Client: The target is a type II toxin-antitoxin system HicA family toxin from bacteria.

Target sequence: MKVSELRRLLSHNDILLKREGGNHDLYFSPLTGRTFPVSRHKTEELAAGTLAAILRQAGLEKTEVS

Starting antibody Fv, numbered sequentially along each chain: VH: EVQLVESGGGLVQPGGSLRLSCAASGFKYPLPTIHWVRQAPGKGLEWVASIYPRNGATSYADSVKGRFTISADTSKNTAYLQMNSLRAEDTAVYYCARIPNTEDTPGAYFAYWGQGTLVTVSS VL: DIQMTQSPSSLSASVGDRVTITCRASQSEDGGLAWYQQKPGKAPKLLIYSDNTLASGVPSRFSGSRSGTDFTLTISSLQPEDFATYYCQQLDFDSLIYTFGQGTKVEIK

Predicted starting complex, target first:
Amino acid sequence: MKVSELRRLLSHNDILLKREGGNHDLYFSPLTGRTFPVSRHKTEELAAGTLAAILRQAGLEKTEVS
Amino acid sequence: EVQLVESGGGLVQPGGSLRLSCAASGFKYPLPTIHWVRQAPGKGLEWVASIYPRNGATSYADSVKGRFTISADTSKNTAYLQMNSLRAEDTAVYYCARIPNTEDTPGAYFAYWGQGTLVTVSS
Amino acid sequence: DIQMTQSPSSLSASVGDRVTITCRASQSEDGGLAWYQQKPGKAPKLLIYSDNTLASGVPSRFSGSRSGTDFTLTISSLQPEDFATYYCQQLDFDSLIYTFGQGTKVEIK
Repeated sequence: MKVSELRRLLSHNDILLKREGGNHDLYFSPLTGRTFPVSRHKTEELAAGTLAAILRQAGLEKTEVS
Repeated sequence: EVQLVESGGGLVQPGGSLRLSCAASGFKYPLPTIHWVRQAPGKGLEWVASIYPRNGATSYADSVKGRFTISADTSKNTAYLQMNSLRAEDTAVYYCARIPNTEDTPGAYFAYWGQGTLVTVSS
Repeated sequence: DIQMTQSPSSLSASVGDRVTITCRASQSEDGGLAWYQQKPGKAPKLLIYSDNTLASGVPSRFSGSRSGTDFTLTISSLQPEDFATYYCQQLDFDSLIYTFGQGTKVEIK
């Protein structure tokens, strides 16, 4: 999954952009109450472990697993 | 052509109840997160409540906790605000509002607003 | 809880004037601040988000800035259609409470 695809998924599920950074943006999930970084490099492929960790922190883990 | 349409406002006595509806249309996705913001006559904006339909999470302003309940029916793309134990200070225009859900404008701010529905709590 | 203190409460200005409205947060917050315009009888309209990013269709005479917990909305050359009330807004990410400033009414003199 590319970073651009992940960012679209987060947006579609109302995960909030909290703060812009240099290489990463901070996102906040109203579902989990967690803040987590997401790469700004939209064409980068995400490692499976990184993707899984982001989805868990966002509260979207069941969306991808089911 | 995103639209949010509130309904259910009216005149009610103190201690009474009223249920507002917010019908959402023109969104590309299932019922989005919905927020209620109110404005007393001649006064400023006050956030009231939010619902996140994906998991049903809710949040409320302290001024309405225990009296107001926000809910959603995703099959109808509609959110509701059940207002109980109404007080004179609840008199306001009630707006439903929506944060953006596109990659171009993410964030914690209200990009979409309905027209408002007036609630008057008076003896 | 973040409280937003907006100043001035109202101002009168002439067409062409530079207008500045200030919003102060009671505590530091990582999240961006938004500005809204509201005309009588209408719902609020988003002007600025993330401190300084113009919403779609908003004229370039509007700008926003941040210095610590102080936030500023500037209208570089006031136009007749800018007669409105302006509100700032933030989210407290710890409590999930959205907070608005009290508003600033801009009157055309």

Consultant: All structures and binding outcomes here come from computation, not measurement.

Client: What does heavy-chain A108R do?

Consultant: Predicted binding is unchanged. This CDR-H3 alanine only grazes target L16 and L17, whereas arginine hydrogen-bonds to the backbone of target K18. The binder also shifts, gaining some contacts and losing others, which may cancel the benefit. The starting design remains the parent sequence.

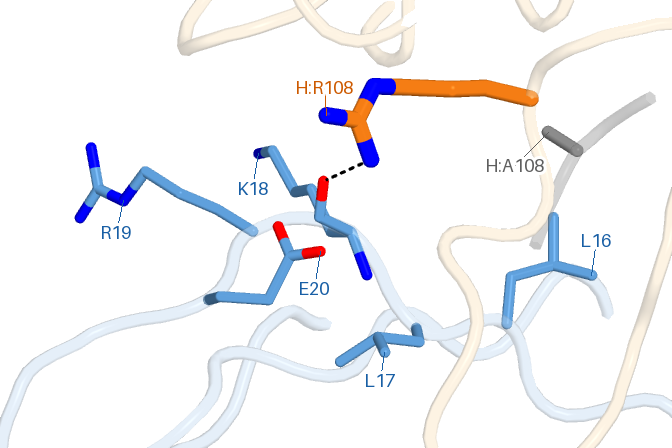
Heavy-chain A108R beside target L16 through E20, with the old side chain gray, the new one orange and target residues blue. Only one of the repeated predictions is pictured each time, with dashes for its possible hydrogen bonds; the text counts only contacts that most of the models share.

Client: What about heavy-chain E103P + light-chain D30S + light-chain F93R?

Consultant: Computed binding goes down sharply. In the parent sequence, the backbone of heavy-chain E103 hydrogen-bonds to target S11, light-chain D30 lies against target K18, and light-chain F93 covers target L16, K18 and F28. The variant cannot be placed reliably, so its contacts are unknown and no single edit can be blamed.

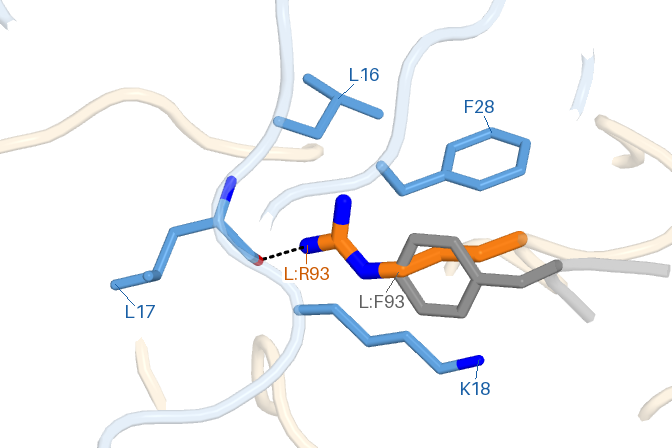
Light-chain F93R near target L16, L17, K18 and F28.

Client: And light-chain F93L alone?

Consultant: It is predicted to bind worse. At this CDR-L3 position, leucine keeps target K18 and F28 but loses L16, and a new salt bridge from heavy-chain E103 to target R8 does not compensate. A flat ring may suit this strand surface better than a branched side chain.

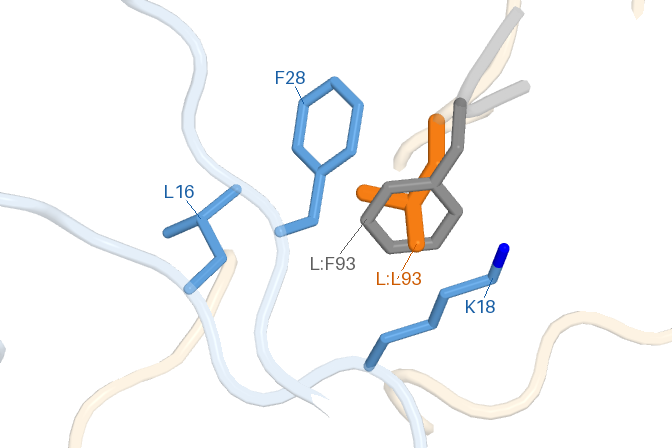
Light-chain F93L with target L16, K18 and F28.

Client: How does heavy-chain R98N + heavy-chain I99P + light-chain F93R fare?

Consultant: Predicted binding is reduced. Heavy-chain R98 forms a salt bridge with target D14 in the parent sequence, and heavy-chain I99 rests against the same residue. Both CDR-H3 side chains are replaced along with the light-chain ring. Any of these could matter, but the variant's placement is too uncertain to show new contacts.

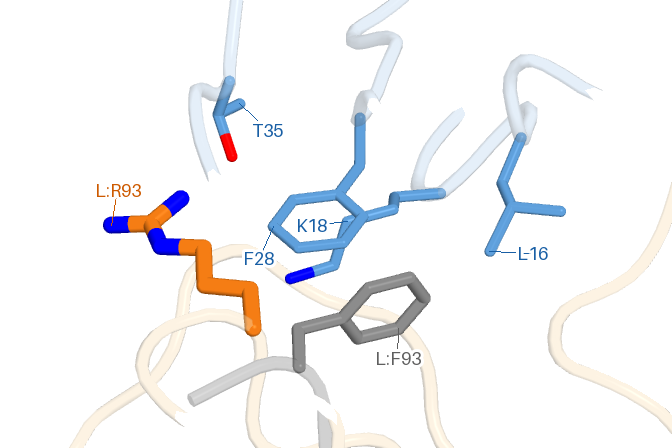
Light-chain F93R near target L16, K18, F28 and T35.

Client: What happens with light-chain F93Y?

Consultant: This edit is expected to enhance affinity, and the variant becomes the parent sequence. Tyrosine keeps an aromatic ring against target K18 and F28. Like leucine, it loses target L16, so that contact does not separate the two outcomes. The contacts do not explain why tyrosine beats phenylalanine here.

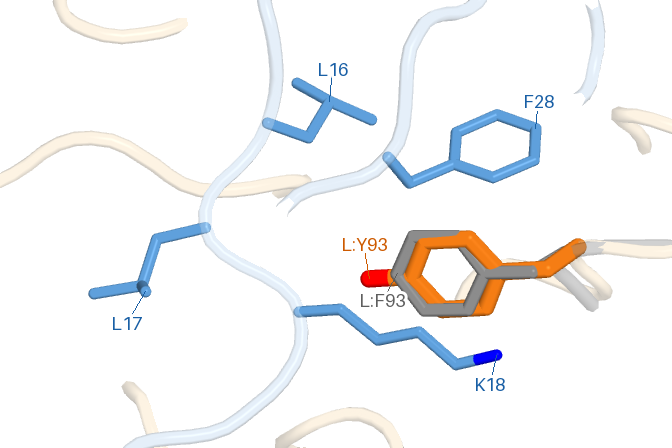
Light-chain F93Y alongside target L16, L17, K18 and F28.

Client: And light-chain Y93K?

Consultant: The variant is predicted to bind far worse, with no dependable placement on the target. Lysine removes the ring that lies against target K18 and F28. A flexible, positive side chain is probably a poor match for a partly hydrophobic patch that already holds a lysine.

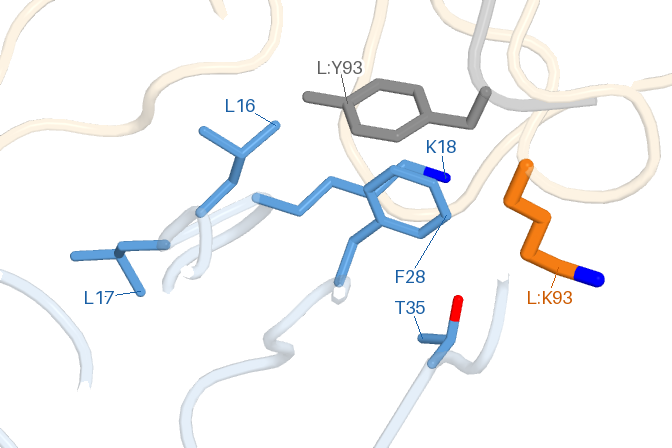
Light-chain Y93K near target L16, K18, F28 and T35.

Client: What comes of heavy-chain P106V + light-chain D30E + light-chain Y93M?

Consultant: Computed binding drops steeply. Heavy-chain V106 extends proline's contact with target L17 to S11, L16 and Y27. Light-chain E30 keeps the aspartate's salt bridge to target R19, and light-chain M93 touches target L16 as well as K18 and F28. However, light-chain E29 loses its salt bridge to target K18. Losing that bridge, the aromatic ring or proline's rigidity could outweigh the wider contact.

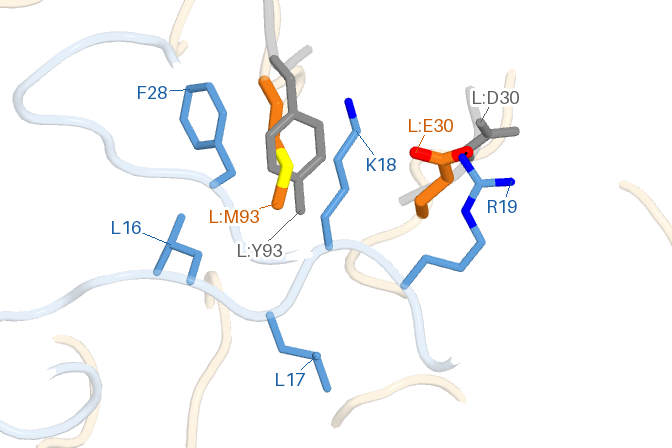
Light-chain Y93M + D30E with target L16, K18, R19 and F28.

Client: How about heavy-chain T33A + heavy-chain G107R + light-chain Y98V?

Consultant: Together they are expected to reduce affinity. In CDR-H1, alanine gives up threonine's hydrogen bonds and close fit with target D14. Heavy-chain R107 gains a backbone hydrogen bond with target L17, which glycine only brushes, while light-chain position 98 has no consistent contact either way. The binder shifts, and heavy-chain R98 loses its salt bridge to target D14. Weaker polar pairing there is a plausible cause, though no edit is isolated.

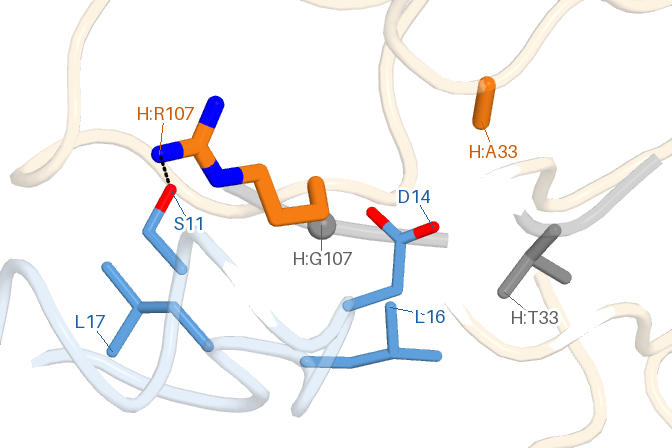
Heavy-chain G107R + T33A with target S11, D14, L16 and L17.

Client: What does heavy-chain R54K change?

Consultant: Predicted binding stays about the same, so the parent sequence stands. This CDR-H2 arginine hydrogen-bonds to target N13 and T63 and lies against L31 and L60. Lysine keeps target N13 and L31 and adds a salt bridge to target E64, while light-chain D30 loses its bridge to target R19. The exchange appears roughly even.

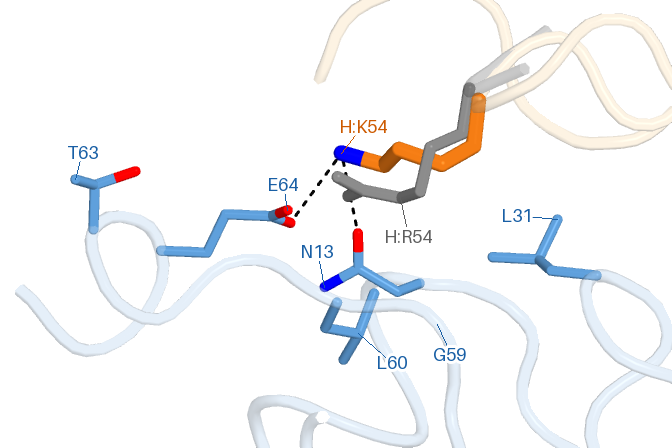
Heavy-chain R54K among target N13, L31, L60, T63 and E64.

Client: And heavy-chain I99Y + light-chain L91F + light-chain Y93M?

Consultant: Predicted binding is greatly reduced. All three new side chains contact target L16, with heavy-chain Y99 keeping target D14 and light-chain M93 keeping target K18 and F28. The salt bridge from light-chain E29 to target K18 disappears again. Crowding around target L16 is possible, and methionine is shared with an earlier poor variant, but neither cause is established.

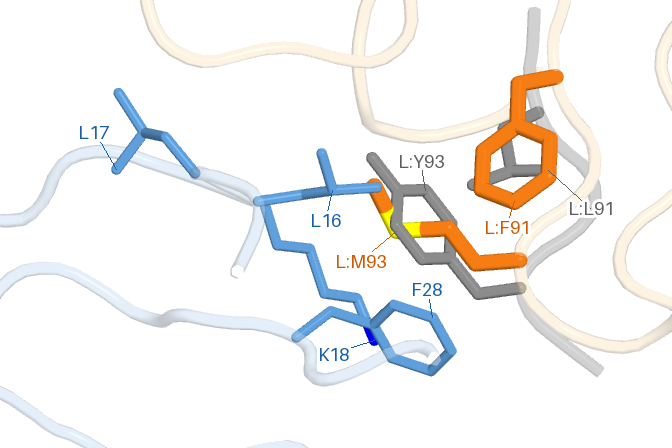
Light-chain Y93M + L91F beside target L16, L17, K18 and F28.

Client: What about heavy-chain A57V + heavy-chain I99L + light-chain Y93F?

Consultant: Computed binding goes up, and this becomes the parent sequence. In CDR-H2, valine reaches target P30 and L31, a hydrophobic loop surface where alanine makes no lasting contact. Heavy-chain L99 leaves target D14 and just grazes L16, while the restored light-chain F93 regains target L16.

The binder shifts too. Heavy-chain Y52 gains target D14 and L16, and heavy-chain R54 gains a backbone hydrogen bond to target D14. Meanwhile, heavy-chain Y29 leaves target H12, and heavy-chain T33 loses a hydrogen bond to target D14. Better hydrophobic coverage may explain the gain, but the credit belongs to the combination.

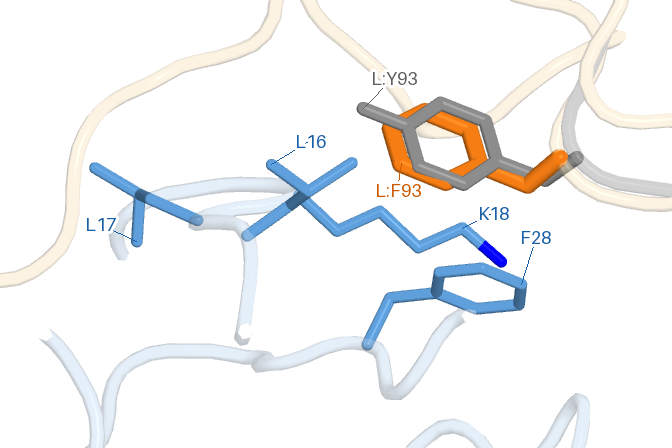
Light-chain Y93F with target L16, L17, K18 and F28.

Client: How does heavy-chain T105V do?

Consultant: Predicted binding is improved, and the edit joins the parent sequence. This CDR-H3 threonine sits against target S11, I15, L16, L17 and Y27. Valine keeps them all and adds target L10. Replacing a hydroxyl with a methyl probably suits this largely nonpolar site between helix and strands. The gain comes despite lost polar links from heavy-chain D104 to target Y27, and from light-chain D30 and D51 to target R19.

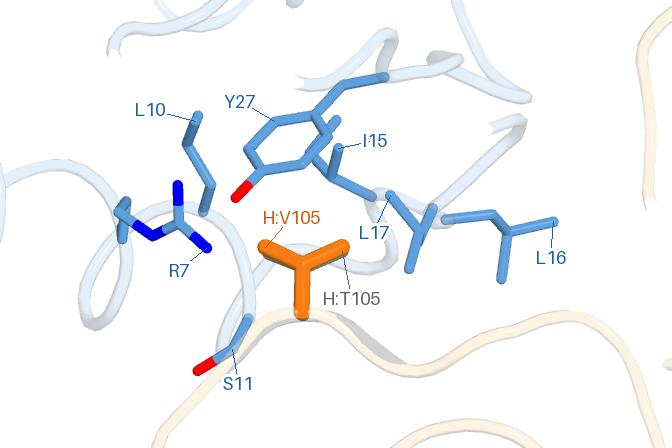
Heavy-chain T105V among target L10, S11, I15, L16, L17 and Y27.

Client: And light-chain G32N?

Consultant: It is expected to reduce affinity. The CDR-L1 glycine hardly meets target K18, whereas asparagine makes a backbone hydrogen bond with it and also hydrogen-bonds to target E20. These contacts do not explain the decline. The loop may need glycine's backbone freedom.

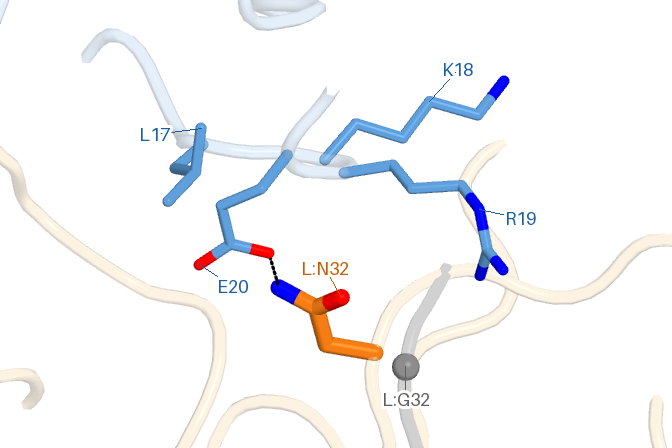
Light-chain G32N beside target L17, K18, R19 and E20.

Client: What does heavy-chain P53H do?

Consultant: Computed binding is essentially level, and the edit is not kept. Proline and histidine both only skim target D14 from CDR-H2, although heavy-chain P32 gains contact with that residue. Position 53 seems to contribute little directly.

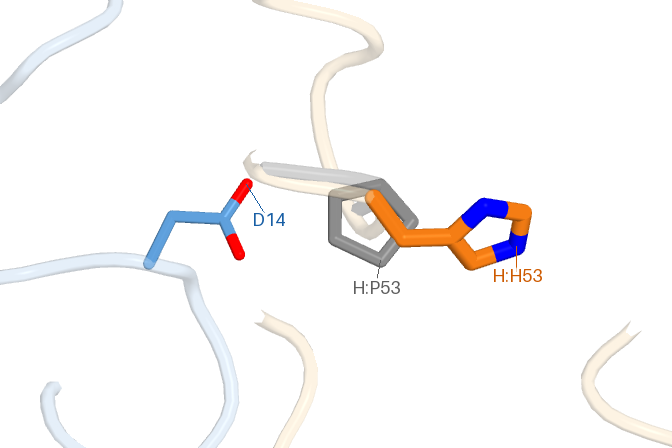
Heavy-chain P53H next to target D14.

Client: What about heavy-chain R54K in the current parent sequence?

Consultant: Now it is predicted to bind much worse. Here arginine hydrogen-bonds to the backbone of target H12, rests on N13 and uses its own backbone to bond to target D14. Lysine touches target N13 and L31 and again pairs with E64, but loses those hydrogen bonds. Heavy-chain V57 also loses target L31, and heavy-chain V105 loses target L10 and I15. The shifted binder apparently depends on arginine in a way the earlier parent sequence does not.

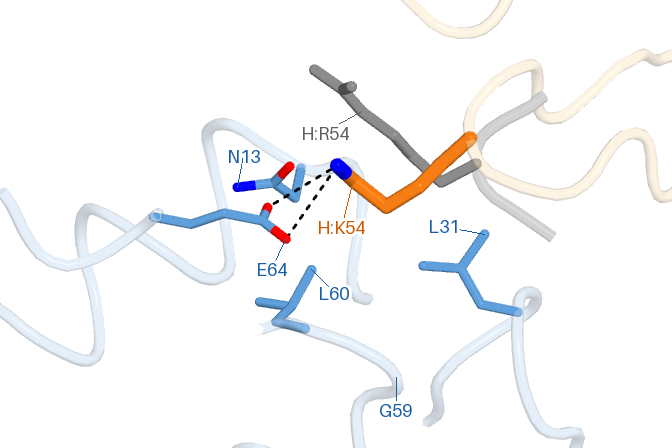
Heavy-chain R54K near target N13, L31, L60 and E64, with the old binder overlaid on the new pose.

Client: And heavy-chain Y52V?

Consultant: Computed binding falls a long way. The CDR-H2 tyrosine spans target D14, L16 and P30, while valine reaches only P30. Heavy-chain R54 loses its backbone bond to target D14, and heavy-chain V57 loses target P30 and L31. New contacts from heavy-chain Y29 to target H12 and heavy-chain R54 to target E64 do not compensate. The large ring likely holds its whole loop in position.

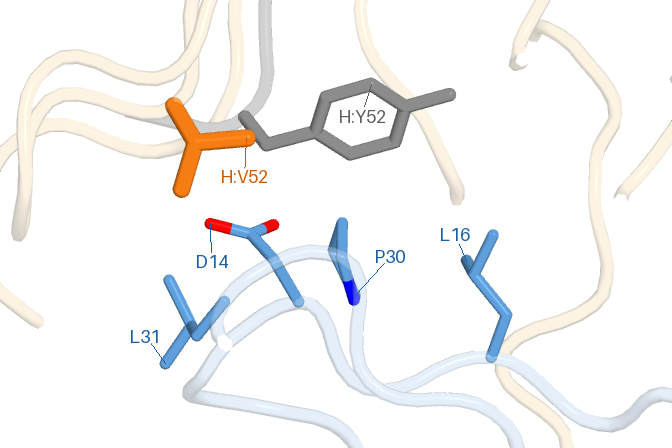
Heavy-chain Y52V with target D14, L16, P30 and L31.

Client: What happens with heavy-chain P30Y + heavy-chain T33S + light-chain L96Q?

Consultant: A large loss of affinity is expected. Heavy-chain Y30 gives up proline's contact with target H12, and heavy-chain S33 hydrogen-bonds to target D14 where threonine simply rests against it. In CDR-L3, glutamine keeps target F28 but loses leucine's contact with target P30. The binder shifts, taking heavy-chain Y52 off target L16 and heavy-chain R54 off target N13 and D14. Lost nonpolar contact may contribute, though the edits cannot be separated.

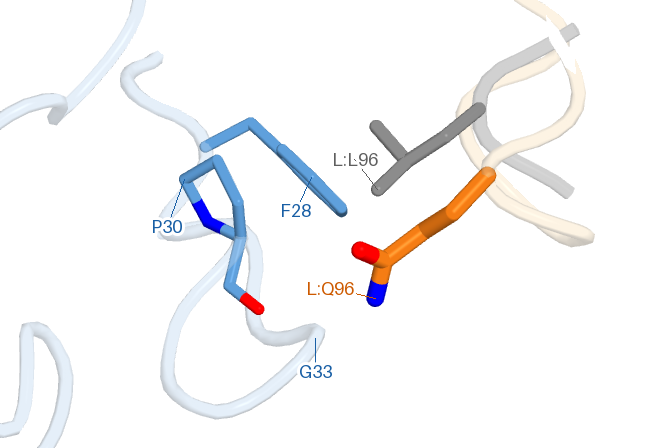
Light-chain L96Q near target F28, P30 and G33.

Client: Which design comes out best overall?

Consultant: The one with heavy-chain A57V + I99L + T105V, whose light chain is back to its starting sequence. It is predicted to bind far better than the starting design, and its interface is modelled with confidence.

Its sequence is: VH: EVQLVESGGGLVQPGGSLRLSCAASGFKYPLPTIHWVRQAPGKGLEWVASIYPRNGVTSYADSVKGRFTISADTSKNTAYLQMNSLRAEDTAVYYCARLPNTEDVPGAYFAYWGQGTLVTVSS VL: DIQMTQSPSSLSASVGDRVTITCRASQSEDGGLAWYQQKPGKAPKLLIYSDNTLASGVPSRFSGSRSGTDFTLTISSLQPEDFATYYCQQLDFDSLIYTFGQGTKVEIK

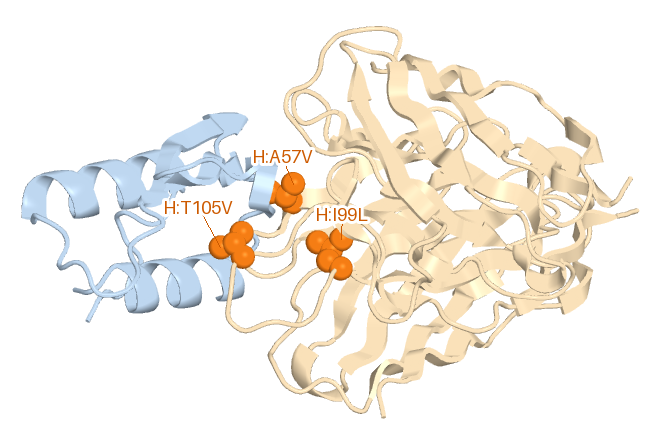
The whole final complex, with the target pale blue, the binder pale orange and side chains that differ from the start as orange spheres.

Client: What does this target want from a binder?

Consultant: The predictions favor close hydrophobic coverage, supported by backbone hydrogen bonds. Heavy-chain 105 prefers valine to threonine against target L10, I15, L16, L17 and Y27. Heavy-chain 52 favors a large ring across target D14, L16 and P30, and light-chain 93 favors phenylalanine or tyrosine against target K18 and F28. In the final pose, heavy-chain 54 does much better with arginine than lysine at target H12 through D14.

Heavy-chain V57 and light-chain L96 add nonpolar cover around target P30, though neither is tested alone. Heavy-chain N55 bonds to target N13 and D14, heavy-chain P106 bonds to the backbone of target L17, and heavy-chain D104 forms salt bridges with target R7 and K42. Their individual worth is unknown.

The predictions argue against leucine or a positive charge at light-chain 93, shrinking heavy-chain Y52 and replacing light-chain G32 with asparagine. They also warn against assuming that extra contacts help, or that an edit tolerated in one pose stays harmless in another.